Side-chain substitutions in an antibody Fv directed at a phosphopantetheine-binding protein

The surface that the binder covers on its target, a phosphopantetheine-binding protein from Dolichospermum circinale, has two chemical characters. One part is an acidic region formed largely by loops, and beside it lies a helical face of valine, leucine and isoleucine side chains. All structures and binding outcomes described here come from computation, and none is an experimental measurement.

The target sequence is: MNNRQEILEILGEAMEINSAELTEETVLESLGDAWDSVAILSVISIIDSHAQTSIPVNLIVESKTIKNLIDLVYKNDN

The starting Fv, comprising a heavy chain (HC) and a light chain (LC) variable domain, is: VH: EVKLVESGGGLVKPGGSLKLSCAASGFTFSSYSMSWVRQSPEKRLEWVAEVKRDRTRKYYPDTVTGRFTISRDNAKNILYLEMSSLRSEDTAMYYCTRLYRGDTPFEIMDYWGQGTLVTVSA VL: DILLTQSPASLSASVGETVTITCRASENVLKYLAWYQQKQGKSPQLLVYNANNLAEGVPSRFSGSGSDTQFSLKINTLQPEDFGTYYCQHNFLLPPTFGGGTKLEIK

Predicted complex (target, then binder):
Amino acid sequence: MNNRQEILEILGEAMEINSAELTEETVLESLGDAWDSVAILSVISIIDSHAQTSIPVNLIVESKTIKNLIDLVYKNDN
Amino acid sequence: EVKLVESGGGLVKPGGSLKLSCAASGFTFSSYSMSWVRQSPEKRLEWVAEVKRDRTRKYYPDTVTGRFTISRDNAKNILYLEMSSLRSEDTAMYYCTRLYRGDTPFEIMDYWGQGTLVTVSA
Amino acid sequence: DILLTQSPASLSASVGETVTITCRASENVLKYLAWYQQKQGKSPQLLVYNANNLAEGVPSRFSGSGSDTQFSLKINTLQPEDFGTYYCQHNFLLPPTFGGGTKLEIK
């Protein structure tokens, strides 16, 4: 199981951003072109690979922060 | 008034090369992503290139990857499309488009130029 | 790639009629679908974005609807200037793709 910092680093790599410059509070819109439709395709794949359940794509698209994306990885409706 | 004016089209033989230009005015060019869309003689529309505001993020469909290169000169407000290894199926009207991004990462082609015709024929 | 299928391919209608054009996506594109109008000899012009938002300057007789895989463009009270070809296009994932077009002829 990956911890939240490991997921943050994987997300940074997918967006082609130095992950040392990201925090969970980072606003996705502030990343400009790094947060675009190409990044979203990669992020969908990452969340699908690491989450325990299937995550609806609209939740990924509607995310506003890195925390929102990481929270989706650990989202469970047990 | 947003204006996009394409130029550089013409007749070329298969295997040839051509460089298209798009002169932009009426908006802050460096604040917008830009793309090229072509329309075939059968009136089919196809996106063929996109360049982001930062000039380094460039994207292409498989149909043109390795043959077309998009670039931009933000000082001159010009978008370019360099085409090489041209084929008859590249015959089309080539449009320059401005990409608008609101509060979502999904860009909209909100303004189009008049087009420049490229004909690839033996 | 996401395939967009428009219907009908062509359509004739009289001034004052109401018409509806449809666009079906092969995969879910959420709301990220646009409509363009192309008049004879001109470039395409944006009419509708994000399924149901009219672009600036577009008359209110145009309306878009739908989501996911099924979308429609409705034109109320057709005017002589509305003839031309209409294209749908998704801007969800790369590559953005276009429908094959619907040619609207005014009688």

Numbering runs sequentially along each chain and follows no antibody scheme. Binder residues carry the prefix HC or LC, and residues without a prefix belong to the target. In the starting model, the basic side chains of CDR-H2 face Glu16, Asp33 and Asp36, CDR-H3 spans the acidic and hydrophobic regions, and the LC rests on the helices. Each mutant is compared with the baseline, the best design up to that point.

The first substitution, HC G102H, replaces a CDR-H3 glycine that only grazes Glu29. It is predicted to leave the binder no more or less sticky toward the target. The histidine finds no lasting partner, which probably explains its indifference, although LC Leu30 now rests against Asn58. The baseline is unchanged.

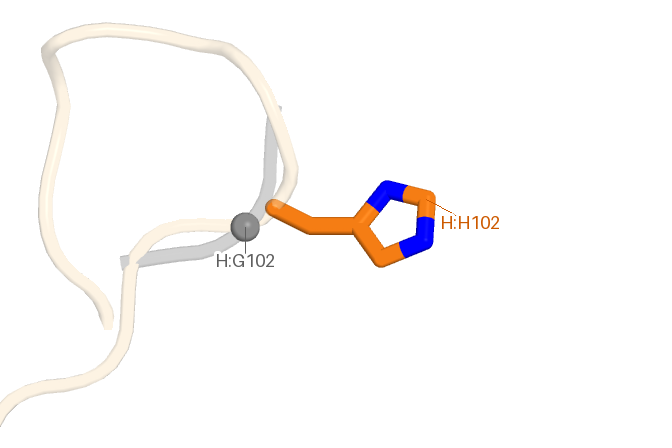
Close-up of HC G102H, with the old side chain in gray and the new one in orange; target residues, blue in these close-ups, are too distant to appear here. Throughout, dashed lines are the polar contacts of just the one model drawn; only those that persist from model to model count as bonds in the text.

The next mutant pairs HC R101S with LC K31Y. HC Arg101 forms a salt bridge with Glu29 and hydrogen bonds to the backbone of Gly32 and Trp35, while LC Lys31 has no stable contact. The pair amounts to a large downgrade in predicted binding and is discarded. No reliable bound arrangement emerges. Serine is too short to replace the arginine's reach into the loop, a plausible cause, but the tyrosine may also contribute.

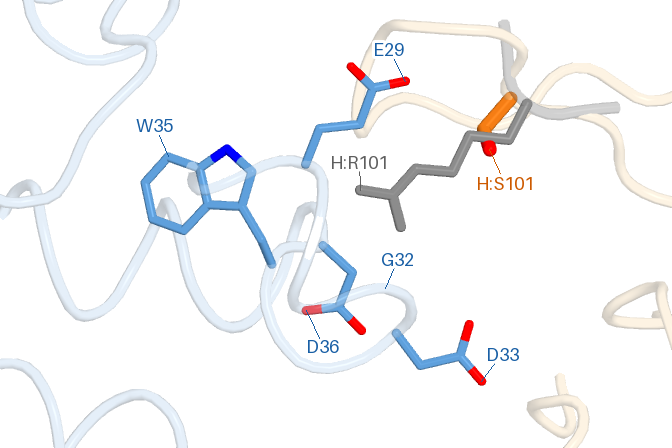
HC R101S with target residues Glu29, Gly32, Asp33, Trp35 and Asp36.

HC D54G and HC Y59K are then introduced together in CDR-H2. HC Asp54 hydrogen bonds to Asp33 through its backbone, despite their like charges, and HC Tyr59 lies against Val38. Built from the baseline, this mutant is the weaker binder in the prediction. Its placement on the target is uncertain. Lysine may be a poor cover for a hydrophobic valine, and glycine may loosen the loop, but these effects cannot be separated.

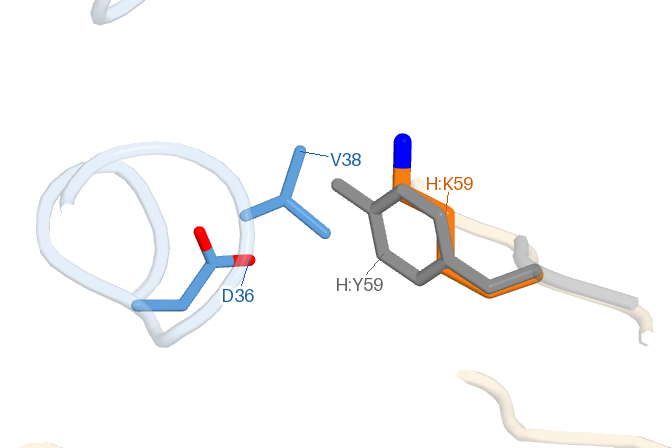
HC Y59K with target residues Asp36 and Val38.

HC S33G, at a CDR-H1 serine that brushes Asp33, is combined with HC R101S, which again removes the arginine bonded to Glu29, Gly32 and Trp35. When binding is modelled, the result is a large loss relative to the baseline, with no dependable complex. Both mutants containing HC R101S fare similarly, which implicates the arginine, though it is never changed alone.

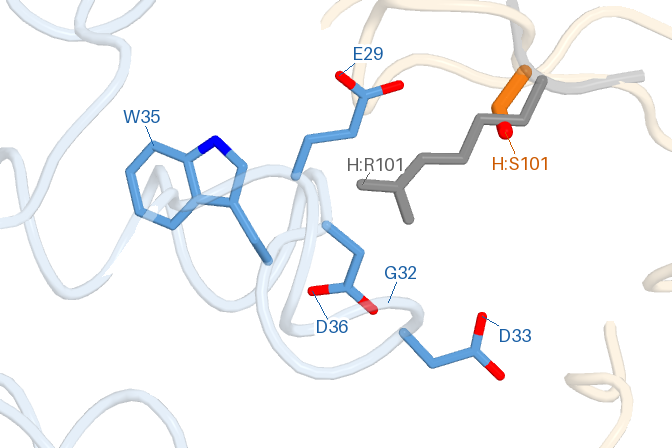
HC R101S with the surrounding target residues Glu29, Gly32, Asp33, Trp35 and Asp36.

The following mutant carries HC T56E and LC L94T. HC Thr56 makes no persistent contact, and LC Leu94, in CDR-L3, sits against Val38. Together the substitutions render the binder stickier in the prediction, and the mutant becomes the baseline. HC Glu56 remains unengaged and LC Thr94 keeps the Val38 contact. Nearby, LC Phe92 gains Val61 and LC Leu93 gains Ile44, while HC Asp54 loses its backbone hydrogen bond. The smaller threonine may let CDR-L3 settle onto the helices, but this comparison cannot apportion the credit.

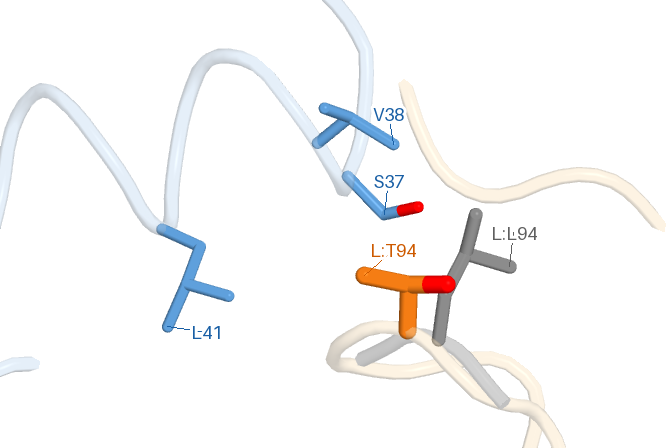
LC L94T with target residues Ser37, Val38 and Leu41.

HC D54E alone lengthens an acidic side chain that lies near the like charge of Asp33. It can be regarded as neutral for predicted binding and is not retained. The glutamate hardly reaches Asp33, so any relief of repulsion appears too small to matter.

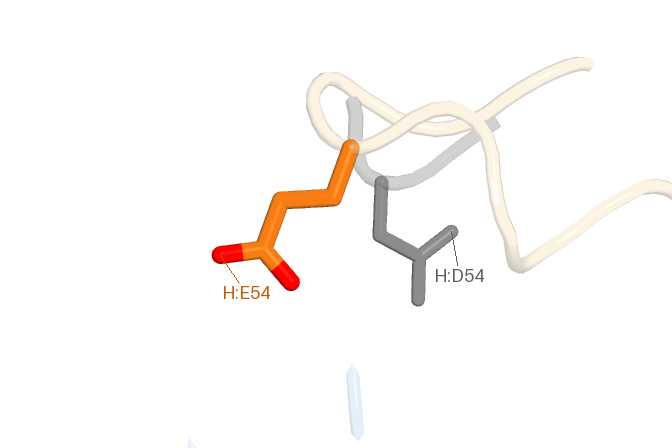
HC D54E, with no target residue near enough to be drawn.

The same HC D54E substitution next to Asp33 is then paired with LC T94L, which restores leucine at the Val38 contact. This mutant is predicted to bind more weakly than the baseline from which it is built. HC Glu54 now hydrogen bonds and packs with Asp33, still with like charges adjacent, and LC Leu94 touches Val38. However, LC Leu93 loses Ile44 and HC Arg57 ceases to pack against Asp33. Since HC D54E alone is neutral, the leucine is the likelier cause.

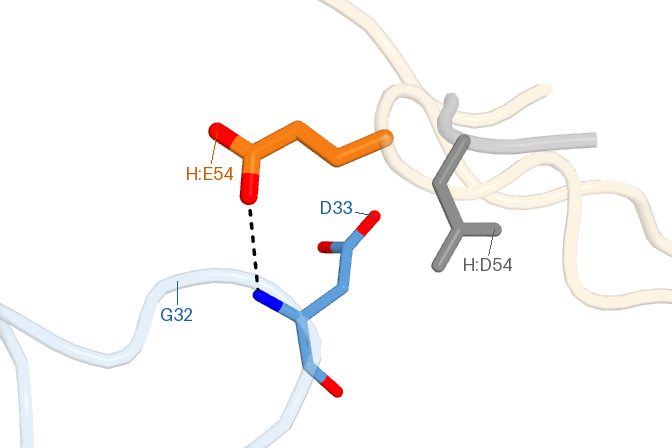
HC D54E with target residues Gly32 and Asp33.

HC D103H alters a CDR-H3 aspartate in marginal contact with Glu29. Computed binding shows parity with the baseline, which is kept. The histidine packs against Glu29 and hydrogen bonds to it, but the salt bridge from HC Arg101 to that glutamate disappears. One interaction seems simply to replace another.

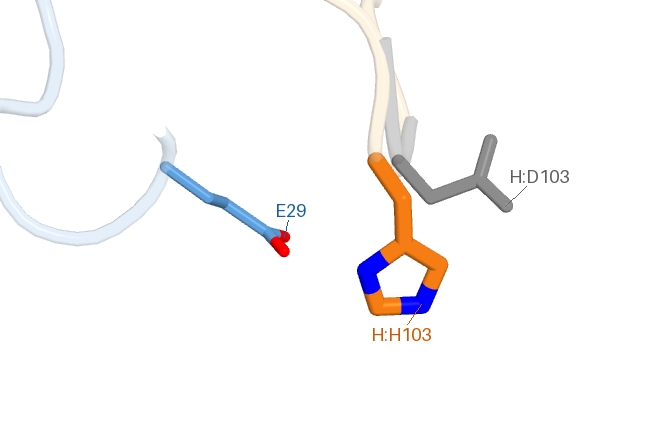
HC D103H with target residue Glu29.

LC L93V shortens a CDR-L3 side chain that lies on Leu41 and Ile44. The substitution is expected to make the binder stickier, and it is carried forward. Valine keeps only Leu41, but LC Phe92 extends onto Ile40 and Ile44, and LC Leu30 reaches Val57. The compact side chain probably allows its neighbours a closer approach to the helices. The gain comes even though HC Phe106 leaves Ser37 and HC Arg101 loses its salt bridge to Glu29, suggesting that this bridge is dispensable.

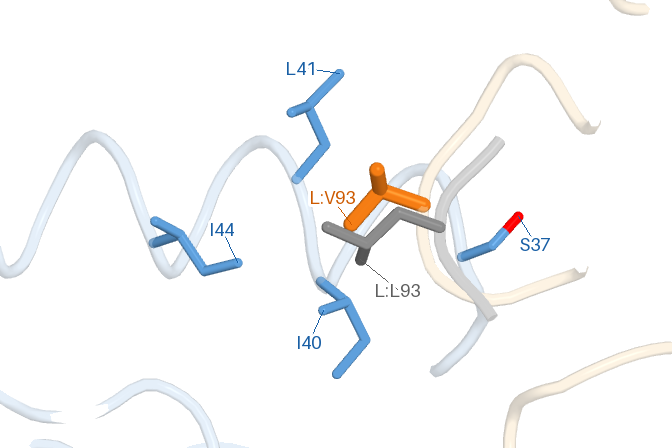
LC L93V with target residues Ser37, Ile40, Leu41 and Ile44.

HC D54Y places an aromatic ring where the aspartate now scarcely meets Asp33. It represents a downgrade in predicted binding and is set aside. The tyrosine packs on Asp33 and hydrogen bonds to it through the backbone, and HC Phe106 regains Ser37, but LC Phe92 loses Ile40 and Ile44. The added bulk may shift the Fv, buying contact with the loop at the expense of hydrophobic packing.

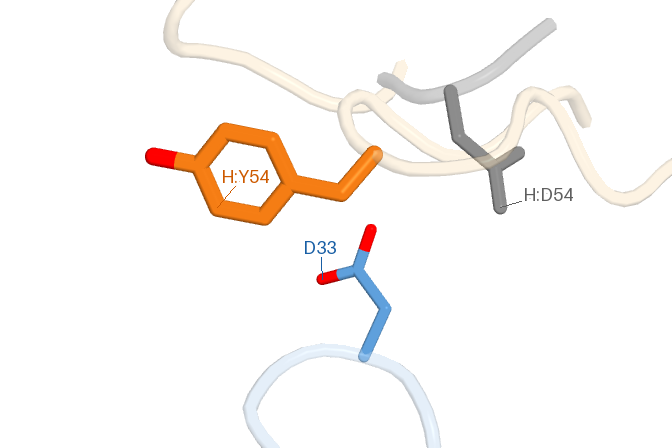
HC D54Y with target residue Asp33.

LC T94L is next examined alone. In the current baseline, LC Thr94 packs on Val38 and shares a main-chain hydrogen bond with Ser37. The resulting mutant is by far the weaker binder in the prediction. Leucine retains Val38 but not the hydrogen bond, LC Phe92 loses Ile40 and Ile44, and LC Leu30 loses Val57, although HC Phe106 recovers Ser37. This isolates a preference for threonine, consistent with the earlier paired mutants, and suggests that the larger side chain props the LC away from the helices.

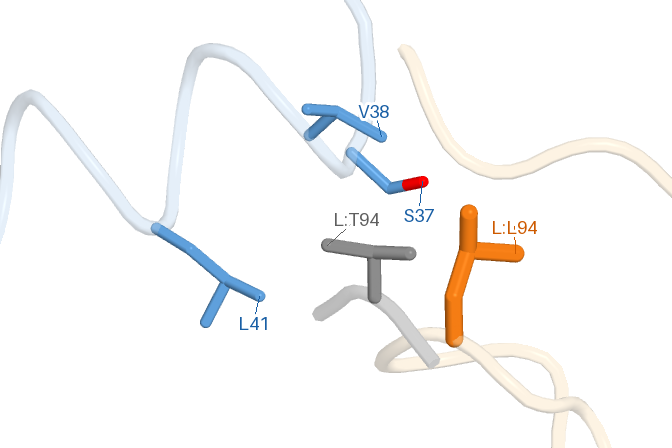
LC T94L with target residues Ser37, Val38 and Leu41.

HC R53T and HC R57Y replace the arginines of CDR-H2. HC Arg53 holds Asp33 by a salt bridge and a backbone hydrogen bond. HC Arg57 pairs with Glu16, hydrogen bonds to the Met15 backbone and lies across Asp33 and Ala34. Modelled binding shows a large loss against the baseline, and no credible docking is found. Removing positive charge opposite acidic loops is the probable reason, although the share of each arginine is unknown.

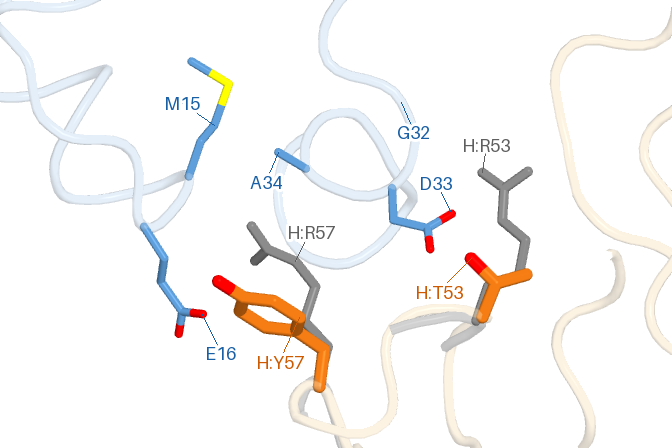
HC R53T and HC R57Y laid onto the baseline's pose, with target residues Met15, Glu16, Gly32, Asp33 and Ala34.

HC Y59N and HC F106I exchange aromatic residues, the tyrosine covering Val38 and the phenylalanine covering Ile40 and Val61. The substitutions render the binder much less sticky in the prediction, and its position becomes uncertain. Asparagine is small and polar, and isoleucine lacks the reach of a ring, so either could leave the hydrophobic face poorly covered.

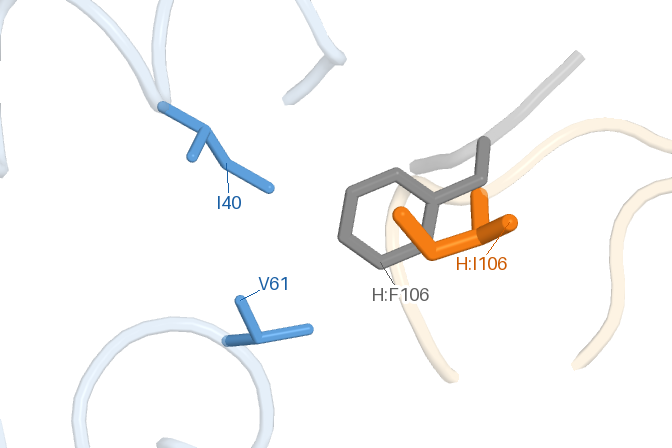
HC F106I with target residues Ile40 and Val61.

HC D103S removes a negative charge now close to Glu29, and the accompanying LC Y32R replaces a CDR-L1 tyrosine resting on Val61. The combination is a large downgrade in computed binding, without a well-defined complex. Because HC position 103 tolerated histidine earlier, suspicion falls on the charged arginine opposite a valine, though serine is not tested separately.

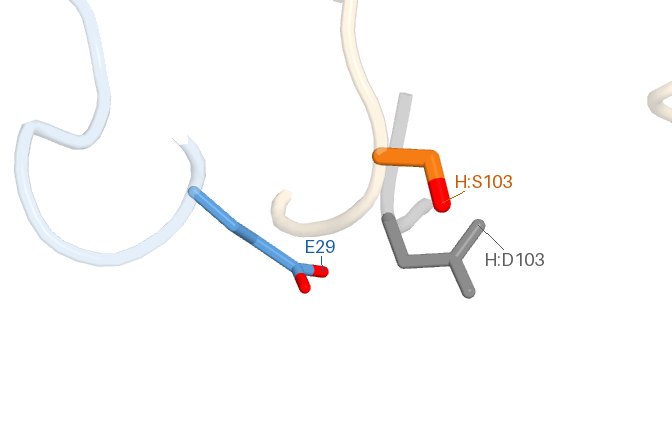
HC D103S with target residue Glu29.

Another mutant combines HC P105S with LC L30A. The proline nestles against Trp35, Asp36 and Ile40, and the leucine against Val57, Asn58 and Val61. Derived from the same baseline, it is predicted to be a much weaker binder, and no trustworthy pose results. Both substitutions remove nonpolar surface, and losing proline may also relax CDR-H3, so either or both could be responsible.

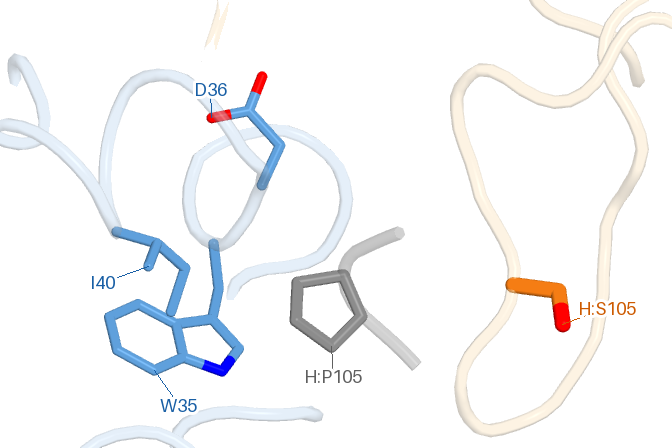
HC P105S laid onto the baseline's pose, with target residues Trp35, Asp36 and Ile40.

HC R53K changes the arginine paired with Asp33, while LC F92D changes the phenylalanine lying among Ile40, Ile44, Val57 and Val61. The predicted result for binding is a large loss relative to the baseline, and the model cannot place the Fv with confidence. Lysine preserves the positive charge, so a carboxylate in the hydrophobic patch is the more plausible cause, although it is not isolated.

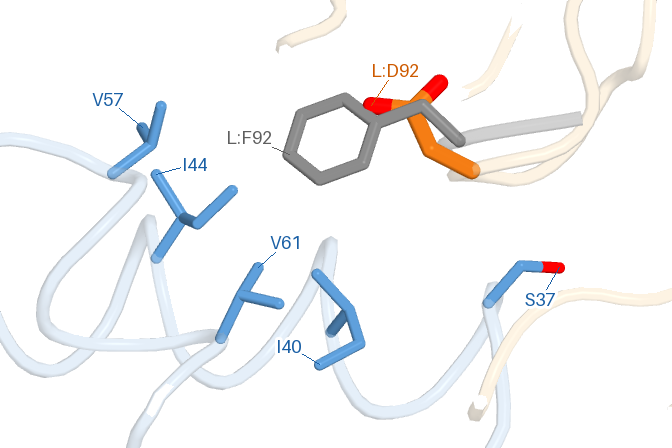
LC F92D laid onto the baseline's pose, with target residues Ser37, Ile40, Ile44, Val57 and Val61.

HC D54E is then combined with LC N28V. The aspartate only skims Asp33, and the CDR-L1 asparagine only skims Val57. The pair is predicted to make the binder stickier, and this mutant becomes the baseline. HC Glu54 forms a backbone hydrogen bond to Asp33 while remaining near its charge, and LC Val28 stays at the margin of Val57. The contacts do not clearly explain the gain. HC D54E was neutral on an earlier baseline and LC N28V is never tested alone, so neither can be credited.

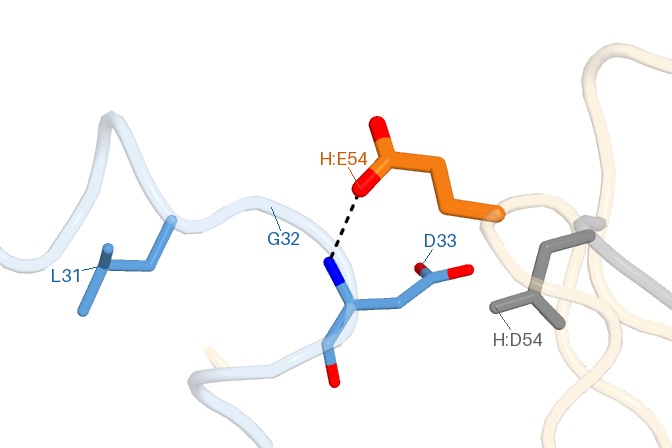
HC D54E with target residues Leu31, Gly32 and Asp33.

This mutant is the best design overall, carrying HC D54E and T56E with LC N28V, L93V and L94T. Its interface is modelled with confidence, and it is predicted to bind far better than the starting Fv.

Its sequence is: VH: EVKLVESGGGLVKPGGSLKLSCAASGFTFSSYSMSWVRQSPEKRLEWVAEVKRERERKYYPDTVTGRFTISRDNAKNILYLEMSSLRSEDTAMYYCTRLYRGDTPFEIMDYWGQGTLVTVSA VL: DILLTQSPASLSASVGETVTITCRASEVVLKYLAWYQQKQGKSPQLLVYNANNLAEGVPSRFSGSGSDTQFSLKINTLQPEDFGTYYCQHNFVTPPTFGGGTKLEIK

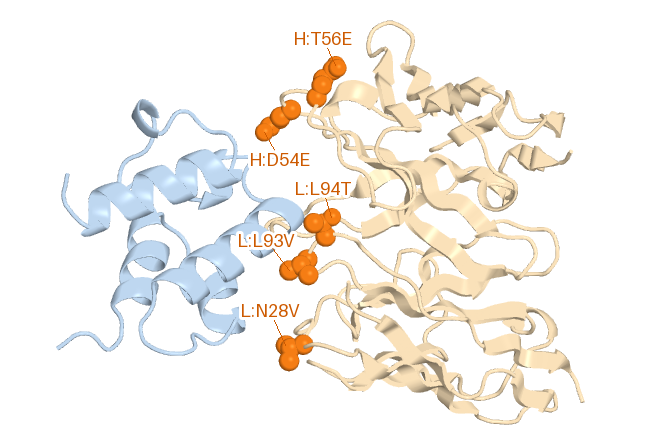
The whole final complex, with the target in pale blue, the binder in pale orange and the side chains that differ from the start as orange spheres.

Against this target, the predictions favor basic side chains opposite the acidic loops: HC Lys52 at Asp36, HC Arg53 at Asp33, HC Arg57 at Glu16, and HC Arg101 along the backbone of Gly32 and Trp35. On the helical face they favor aromatic and aliphatic cover from HC Tyr59, Pro105 and Phe106 and from LC Leu30, Tyr32 and Phe92. These preferences rest on modelled contacts and paired substitutions. The best isolated evidence concerns CDR-L3, where compact LC Val93 and Thr94 are preferred to leucine, apparently because they let neighbouring residues seat against the helices.

Histidine at HC 102 or 103, near Glu29, offers no predicted benefit, and HC 54 accepts either acidic residue but fares worse with tyrosine. The predictions argue against stripping the arginines, shrinking the hydrophobic cover, placing charges opposite the valines and isoleucines, or crowding LC positions 93 and 94.